What Makes a Nanobody Fit a DUF4258 Domain, One Edit at a Time

The target is a bacterial DUF4258 domain-containing protein.

Target sequence: MFRRGITQADVLHVLATGKTIENYPADQPYPSRLVLGWRGVRPIHVVFADNEAERETIIITVYEPDPDRWEPGFETRRKS

Starting nanobody, numbered straight along the chain rather than by an antibody scheme: QVQLVESGGSLVQPGGSLRLSCAASGRTSRIFNMGWFRQAPGKEREFVAAISLSLGFTNYADSAKGRFTLSRDNTKNTVYLQMNSLKPDDTAVYYCAAKDSPRFGVNPDEFDYWGQGTQVTVSS

Folding the sequences together gives this model.
């Protein structure tokens, strides 16, 4: 679970207190969502998938959003 | 500015095994998912398997489950497809693909970068 200085505790914190900023209900194999959280001033994005049949939340991707691709606050994608 | 290079395709007898490799180069920090698709003559390109590079979540097409294993070497920006119990129906060009999105996906149109393909032929 730990990646690039992002710990399991960071990911669980994002799951618990983060803000869902995008939803992907048609994603396969499971619907998913992009959640924004923070470690101090450091933004963290996590893609979570929800396997409803098994009542399971799966961590798909954990990353620090690139400020070249996201507006300040990291909730809105920059246009071209 | 991401290049994908496949290797490992060959002629093999039914029941045989092959290991395909796909090495990514260039702006690899922008790729989140890598996968394999295949295309037999006269057919559409179909999903085989994909892996999230962050934590290793994998998904396999039904035709691959139990026979193929997808893995990643993070230090080499490389993914591997171990193909066991090969059948004539597995004959195809196998394409490596990479996705500039953190979302997991199985559709070819969701993938941004493609390799040139490597031929796998299974015949007796």
């Amino acid at each position: 679970m730990f990646r690039r200085g992002i710990t399991q505790a960071d990911v669980l914190h994002v799951l618990a207190t983060g803000k869902t900023i995008e939803n992907y209900p048609a994603d396969q194999p499971y619907p998913s969502r992009l959640v924004l959280g923070w470690r101090g001033v450091r933004p963290i994005h996590v893609v979570f998938a929800d396997n409803e049949a098994e009542r399971e939340t799966i961590i798909i991707t954990v990353y620090e959003p690139d400020p070249d691709r996201w507006e300040p606050g990291f909730e809105t994608r920059r246009k071209s | 500015q991401v290049q994908l290079v496949e290797s490992g395709g060959s002629l093999v007898q039914p029941g045989g095994s092959l290991r395909l490799s796909c090495a990514a180069s260039g702006r690899t920090s922008r790729i989140f998912n890598m996968g394999w698709f295949r295309q037999a003559p006269g057919k559409e390109r179909e999903f085989v398997a994909a892996i999230s590079l962050s934590l290793g979540f994998t998904n396999y097409a039904d035709s691959a489950k139990g026979r193929f294993t997808l893995s990643r070497d993070n230090t080499k920006n490389t993914v591997y497809l171990q193909m066991n119990s090969l059948k004539p129906d597995d004959t195809a060009v196998y394409y490596c693909a990479a996705k500039d999105s953190p979302r997991f996906g199985v559709n070819p149109d969701e993938f941004d970068y493609w390799g040139q393909g490597t031929q796998v032929t299974v015949s007796s």

Both the structures and the effects of the edits described here were computed from models of the interface; nothing was measured in an experiment.

What happens if a CDR1 asparagine becomes a histidine, N33->H? In the starting design, the template for this trial, N33 has no steady contact with the target. The modelled interface deteriorates. H33 does reach the target's T61, touching it and forming a hydrogen bond. Elsewhere, though, the binder's S52 loses its contact with I60 and S54 its contact with T61, and those losses may outweigh the gain. The template keeps N33.

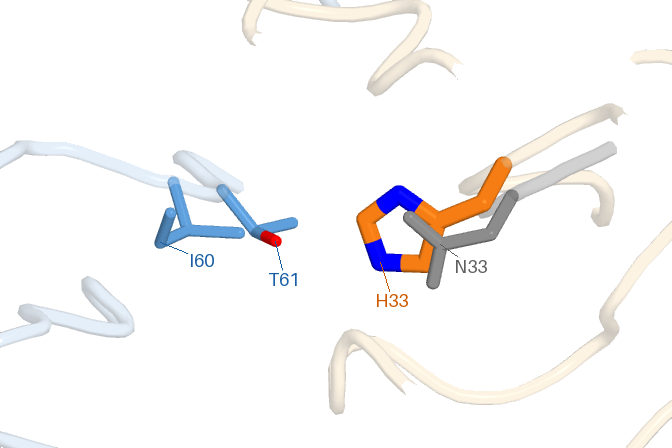
Close-up of N33->H, with the old side chain in gray, the new one in orange, and the target's I60 and T61 in blue. In every panel, a dashed line is a polar contact in that particular model; some don't hold up in repeat predictions, and the text doesn't count them.

Can CDR2 take a larger polar residue while CDR3 gives up a proline, S52->H/P102->G? S52 touches the target's I60 and hydrogen-bonds to its backbone. P102 rests against V47, T61 and Y63, and its own backbone hydrogen-bonds to T61. The pair is predicted to be severely damaging. Both hydrogen bonds remain, but the side-chain contacts at the two positions disappear and the binder settles in a different pose. Glycine has no side chain to replace proline's nonpolar surface, a likely part of the loss, though the edits cannot be separated. Neither is kept.

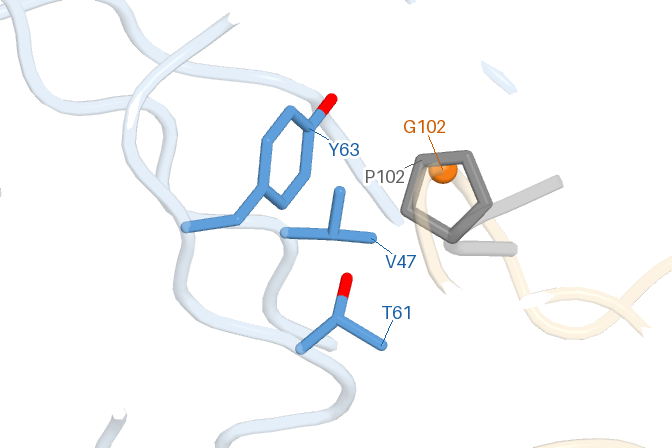
Close-up of P102->G, with the target's V47, T61 and Y63.

Would a bigger aromatic in CDR1 and a branched aliphatic in CDR3 fill the same region, F32->W/P102->V? F32 lies against the target's T61 and Y63, right beside the patch that P102 covers. The modelled interface deteriorates sharply. The model finds no reliable placement for the edited binder, so there are no new contacts to interpret. Tryptophan's extra size may be hard to accommodate here, but the pair doesn't show which edit does the harm. The template stays unchanged.

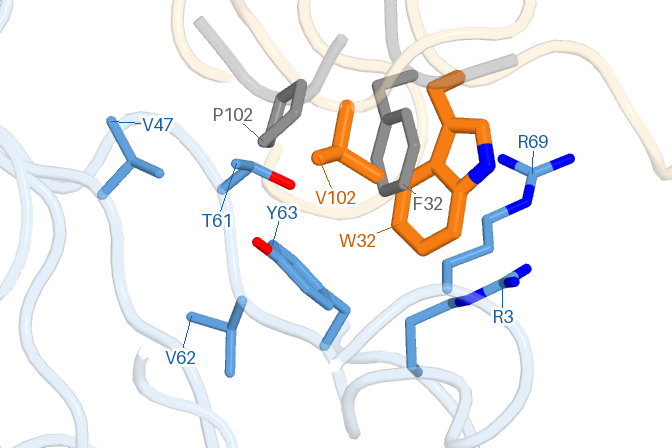
Close-up of F32->W/P102->V, with the target's R3, V47, T61, V62, Y63 and R69.

What if the CDR1 phenylalanine becomes a flexible methionine while a CDR3 arginine becomes a tyrosine, F32->M/R103->Y? F32 still contacts T61 and Y63, while R103 lies against the target's Y24 and forms a salt bridge with D27. This pair, too, is predicted to be highly damaging, again without a trustworthy pose. Losing the positive charge opposite D27 is one possible reason, but the contacts cannot confirm it. Both original residues remain.

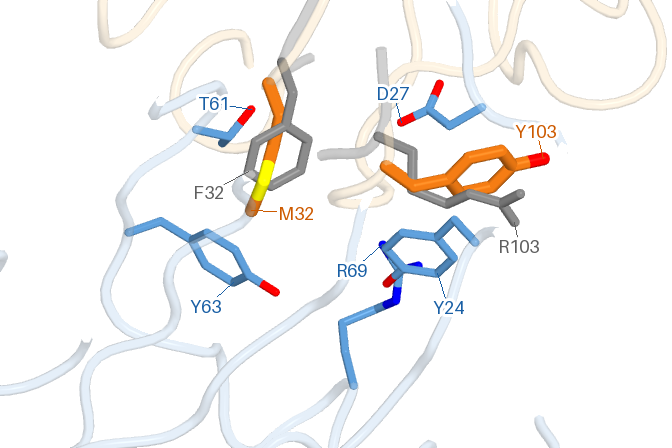
Close-up of F32->M/R103->Y, with the target's Y24, D27, T61, Y63 and R69.

How much does that CDR3 arginine matter by itself, if it is cut down to a serine, R103->S? The residue at stake still has its contact with Y24 and its salt bridge with D27. The modelled interface improves. S103 keeps touching Y24 but gives up the salt bridge. Nearby, the backbone of the binder's F104 now hydrogen-bonds to D27, N59 reaches Q28 and L55 reaches T61, although F32, S54 and P102 each lose a contact or bond with T61. A small side chain may simply let the loop sit closer. S103 joins the template.

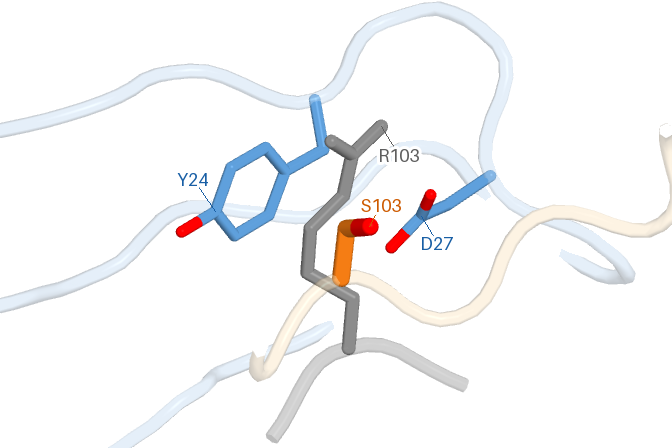
Close-up of R103->S, with the target's Y24 and D27.

Does a hydroxyl group on a buried-looking CDR2 ring make a difference, F57->Y? F57 lies across the target's P29, I58 and I60. The edit is predicted to be tolerated, with essentially no change. Y57 touches the same three residues; S54 regains T61, while the D100 backbone loses a hydrogen bond to R69. The aromatic ring common to both residues probably does most of the work. With no gain to carry forward, the template keeps F57.

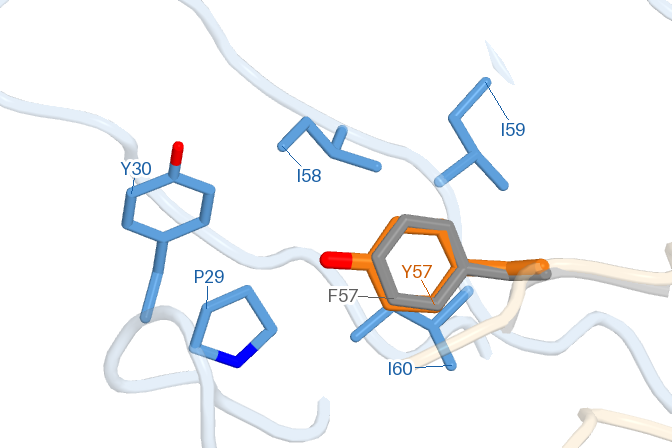
Close-up of F57->Y, with the target's P29, Y30, I58, I59 and I60.

What if that ring is removed altogether and a CDR3 ring is swapped for an aliphatic chain, F57->G/F104->I? F57 covers P29, I58 and I60; F104 also rests on I60, while its backbone hydrogen-bonds to D27 and to the backbone of Q28. The modelled interface deteriorates severely, and the model offers no dependable pose. Two aromatic surfaces are lost at once, which plausibly weakens the nonpolar contact, but the blame cannot be divided. Both phenylalanines stay.

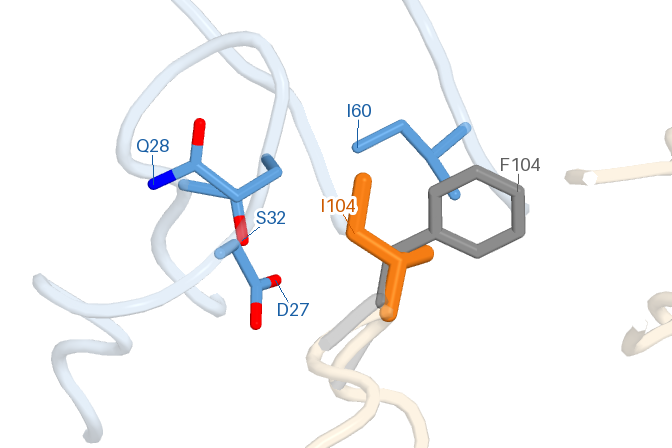
Close-up of F104->I, with the target's D27, Q28, S32 and I60.

Can two CDR2 residues be exchanged for beta-branched aliphatics, L55->I/N59->V? L55 touches the target's I59 and T61, and N59 touches Q28 and P29. The pair is predicted to be damaging. I55 contacts I59 and I60 instead, while V59 keeps Q28 but loses P29. S52 also loses I60, though the P102 backbone regains its hydrogen bond to T61. Valine lacks asparagine's polar amide, which may suit this loop less well, but the two edits are not separated. The template is unchanged.

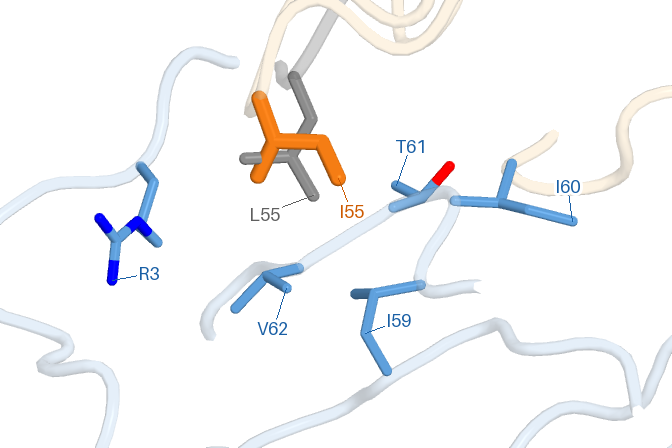
Close-up of L55->I, with the target's R3, I59, I60, T61 and V62.

What does a threonine do at the same CDR2 position, with a second threonine in CDR3, L55->T/S101->T? L55 still contacts I59 and T61, while S101 only grazes the target's R77. The modelled interface improves. T55 now touches F2, I59 and I60, and its side chain hydrogen-bonds to the backbone of I60; T101 still only grazes R77. F32 and P102 also regain T61, although S52 loses its contact with I60. The new polar bond at position 55 is a plausible contributor, but the credit belongs to the pair. Both threonines join the template.

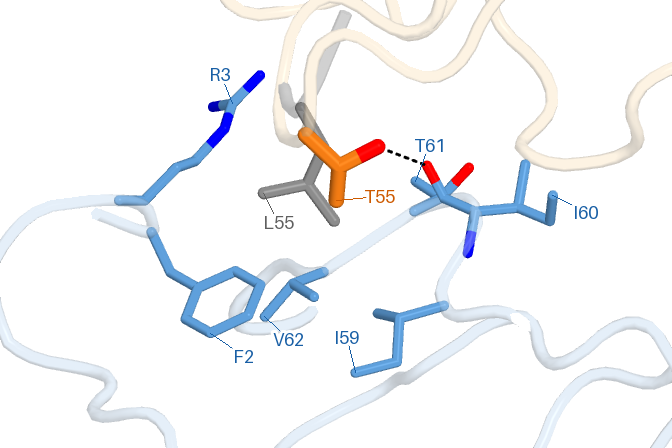
Close-up of L55->T, with the target's F2, R3, I59, I60, T61 and V62.

Does the CDR3 serine need its side chain at all, S103->G? S103 rests against the target's Y24. The outcome is about the same, so the edit is predicted to be tolerated. G103 sits only lightly near Y24, D27 and V47. Around it, S52 regains I60 and P102 picks up R77, but P102 loses V47 and its backbone hydrogen bond to T61. Since serine and glycine fare alike, small size may matter more here than serine's hydroxyl. The template retains S103.

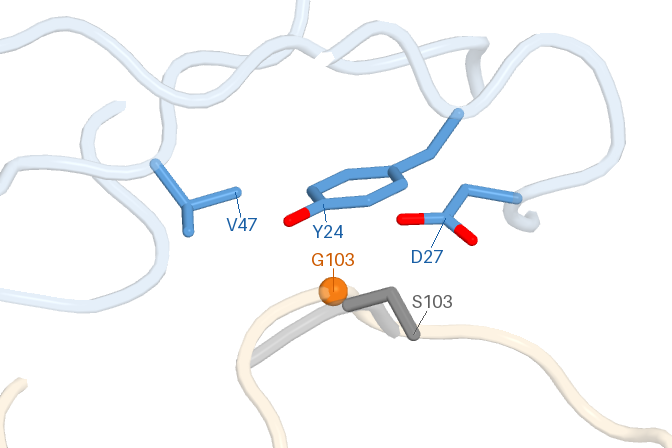
Close-up of S103->G, with the target's Y24, D27 and V47.

Is there room for a large aromatic next to it in CDR3, G105->Y? G105 contributes through its backbone, with a hydrogen bond to D27. The modelled interface deteriorates. Y105 keeps that bond and adds contact with A26 and D27, and F104 also touches D27. The binder's E110 even moves away from D27, relieving a pairing of like charges. The contacts alone therefore don't explain the loss; tyrosine's bulk may come at a cost they don't show. G105 stays.

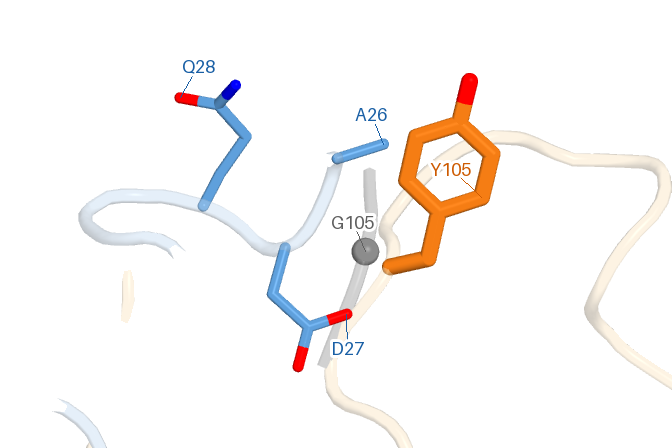
Close-up of G105->Y, with the target's A26, D27 and Q28.

What if two neighboring polar residues in CDR2 both become leucine, S54->L/T55->L? S54 touches the target's R3 and V62 and hydrogen-bonds to the backbone of V62. T55 touches F2, I59 and I60 and hydrogen-bonds to the backbone of I60. The pair is predicted to be severely damaging. L54 keeps only V62, and L55 touches M1, I59 and T61. Leucine cannot make either side-chain hydrogen bond, a likely reason for the loss, though the edits' shares are unknown. The polar pair stays.

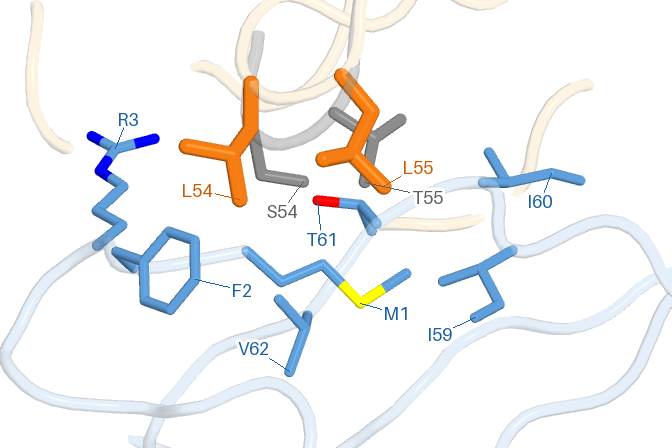
Close-up of S54->L/T55->L, with the target's M1, F2, R3, I59, I60, T61 and V62.

Can CDR2 gain from a single extra methyl group, S52->T? S52 hydrogen-bonds to the backbone of I60. The modelled interface deteriorates. T52 keeps the bond and adds contact with I60, but S54 loses R3 and the P102 backbone loses its hydrogen bond to T61. The slightly larger side chain may disturb its neighbors, though the contacts give only a partial explanation. S52 remains.

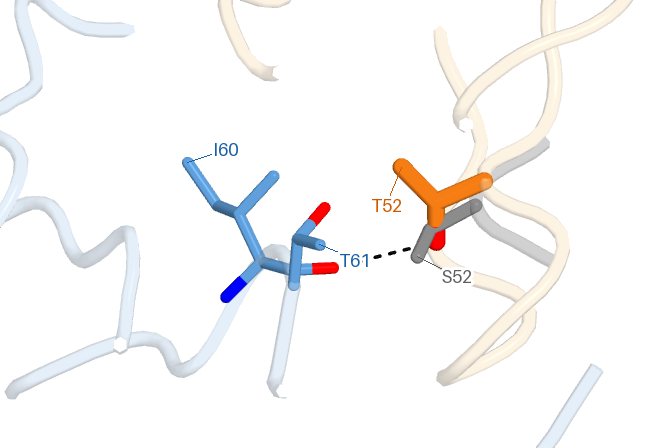
Close-up of S52->T, with the target's I60 and T61.

How does the region around the target's Q28 respond to N59->H/F104->L? N59 touches Q28 and P29. F104 rests on I60, and its backbone hydrogen-bonds to D27 and to the backbone of Q28. Together the edits are predicted to be damaging. H59 keeps both of N59's contacts, and L104 keeps I60 and the bond to D27 but loses the one to Q28. P102 gains contact with T61. Replacing the aromatic ring may contribute, but this pair alone cannot say. Neither edit is kept.

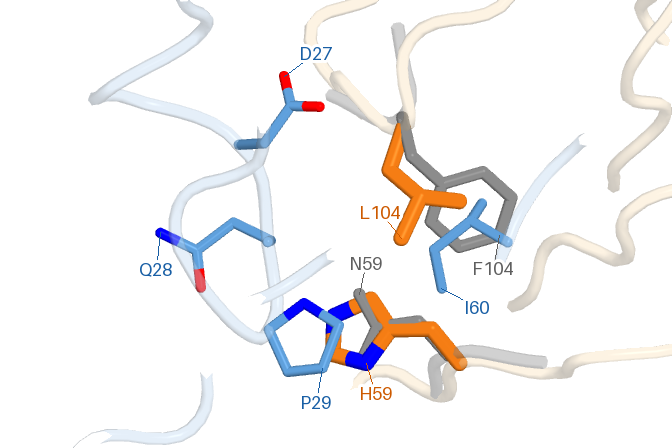
Close-up of N59->H/F104->L, with the target's D27, Q28, P29 and I60.

What if the charges facing the target's R69 are altered, R30->H/D100->W? R30 sits near R69, like charge beside like, while the D100 backbone hydrogen-bonds to R69. The modelled interface deteriorates sharply. H30 hydrogen-bonds to D66 and W100 lies against R69, but S54 loses R3. Removing the negative charge of D100 near a positive arginine is a plausible reason, though the pair leaves it unproven. Both charged residues stay.

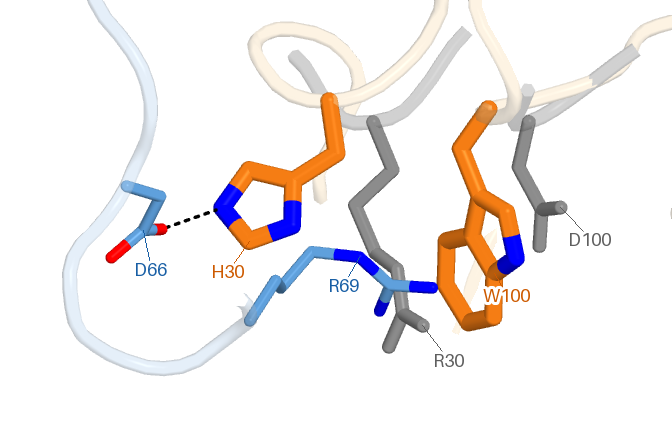
Close-up of R30->H/D100->W, with the target's D66 and R69.

If the CDR3 glycine takes only a small side chain, G105->S, what changes? As before, the G105 backbone hydrogen-bonds to D27. The edit is predicted to be tolerated, with no real change. S105 only skims D27 and the hydrogen bond goes, while E110 again moves away from that like-charged residue. Unlike tyrosine, serine is small, which may be why it does little harm. The template keeps G105.

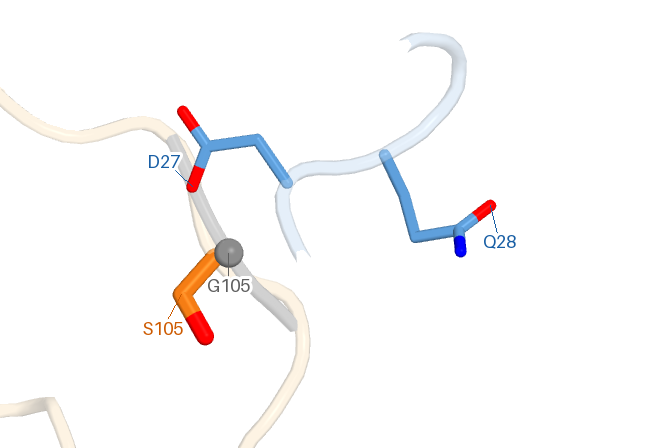
Close-up of G105->S, with the target's D27 and Q28.

What does F104->L do without a partner edit? The ring rests on I60, with backbone hydrogen bonds to D27 and Q28. The modelled interface deteriorates. L104 touches Q28 and I60 and keeps the bond to D27, but the backbone pairing with Q28 is gone. N59 and P102 gain contacts, while S54 loses R3. Leucine, then, is unfavorable here even alone, perhaps because it lacks the aromatic surface. F104 stays.

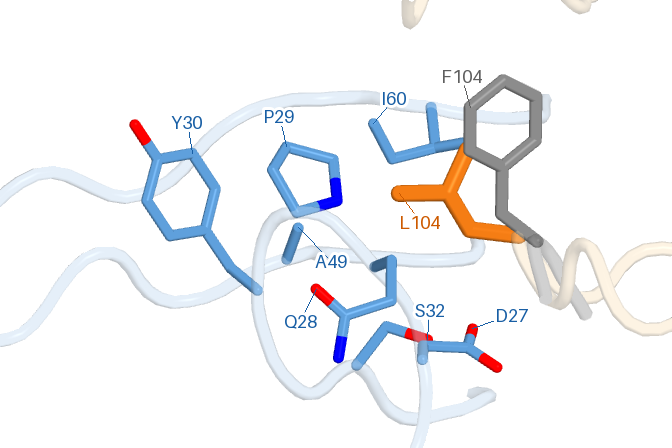
Close-up of F104->L, with the target's D27, Q28, P29, Y30, S32, A49 and I60.

Can the two neighboring CDR1 positions change together, F32->L/N33->H? F32 contacts T61 and Y63, while N33 only brushes T61. The modelled interface improves. L32 keeps both contacts, and H33 hydrogen-bonds to T61. R30 now forms salt bridges with D66 and D68 and lies against R69, although P102 loses V47 and its backbone bond to T61. The new charge pairs are a plausible source of the gain. N33->H alone was unfavorable on the earlier template, so its value seems to depend on context. Both edits are carried forward.

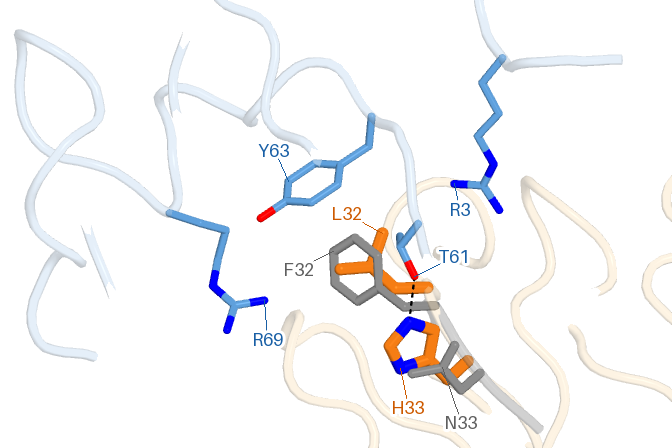
Close-up of F32->L/N33->H, with the target's R3, T61, Y63 and R69.

That makes this last template the overall best, predicted to be far better than the start. It carries F32->L, N33->H, L55->T, S101->T and R103->S.

Final design: QVQLVESGGSLVQPGGSLRLSCAASGRTSRILHMGWFRQAPGKEREFVAAISLSTGFTNYADSAKGRFTLSRDNTKNTVYLQMNSLKPDDTAVYYCAAKDTPSFGVNPDEFDYWGQGTQVTVSS

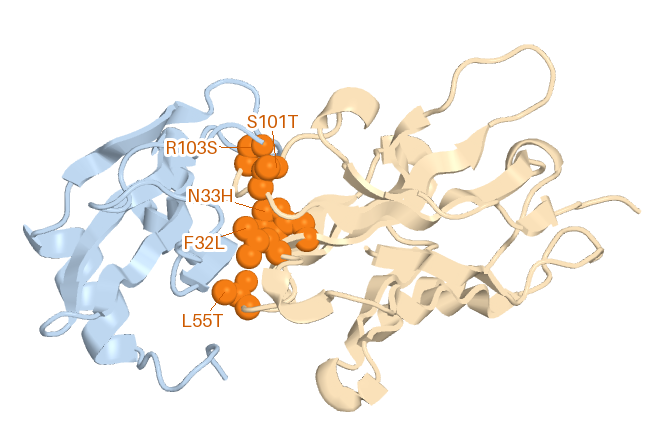
The whole final complex, with the target in pale blue, the binder in pale orange, and the side chains that differ from the start as orange spheres.

What does this target want from a binder? Along its strand residues I58 to V62, the predictions favor a CDR2 that mixes an aromatic with small polar side chains. Position 57 accepts phenylalanine or tyrosine. Serine is preferred over threonine at 52, and at 54 and 55 serine and threonine can hydrogen-bond to the target's backbone. Making both 54 and 55 leucine is best avoided. Asparagine at 59 remains the safe choice, though its replacements were tried only in pairs.

In CDR3, the predictions favor phenylalanine over leucine at 104, a small residue at 103, and glycine or serine rather than tyrosine at 105. Proline at 102 is worth keeping, with the caution that both replacements came with other edits. In CDR1, leucine at 32 with histidine at 33 works as a pair; neither should be assumed to help alone.

Charge needs care as well. R30 can pair with the target's D66 and D68, and D100 with its R69, so keeping both is sensible, though they were altered only together. Yet a salt bridge is no guarantee: losing the one between R103 and D27 came with a predicted improvement.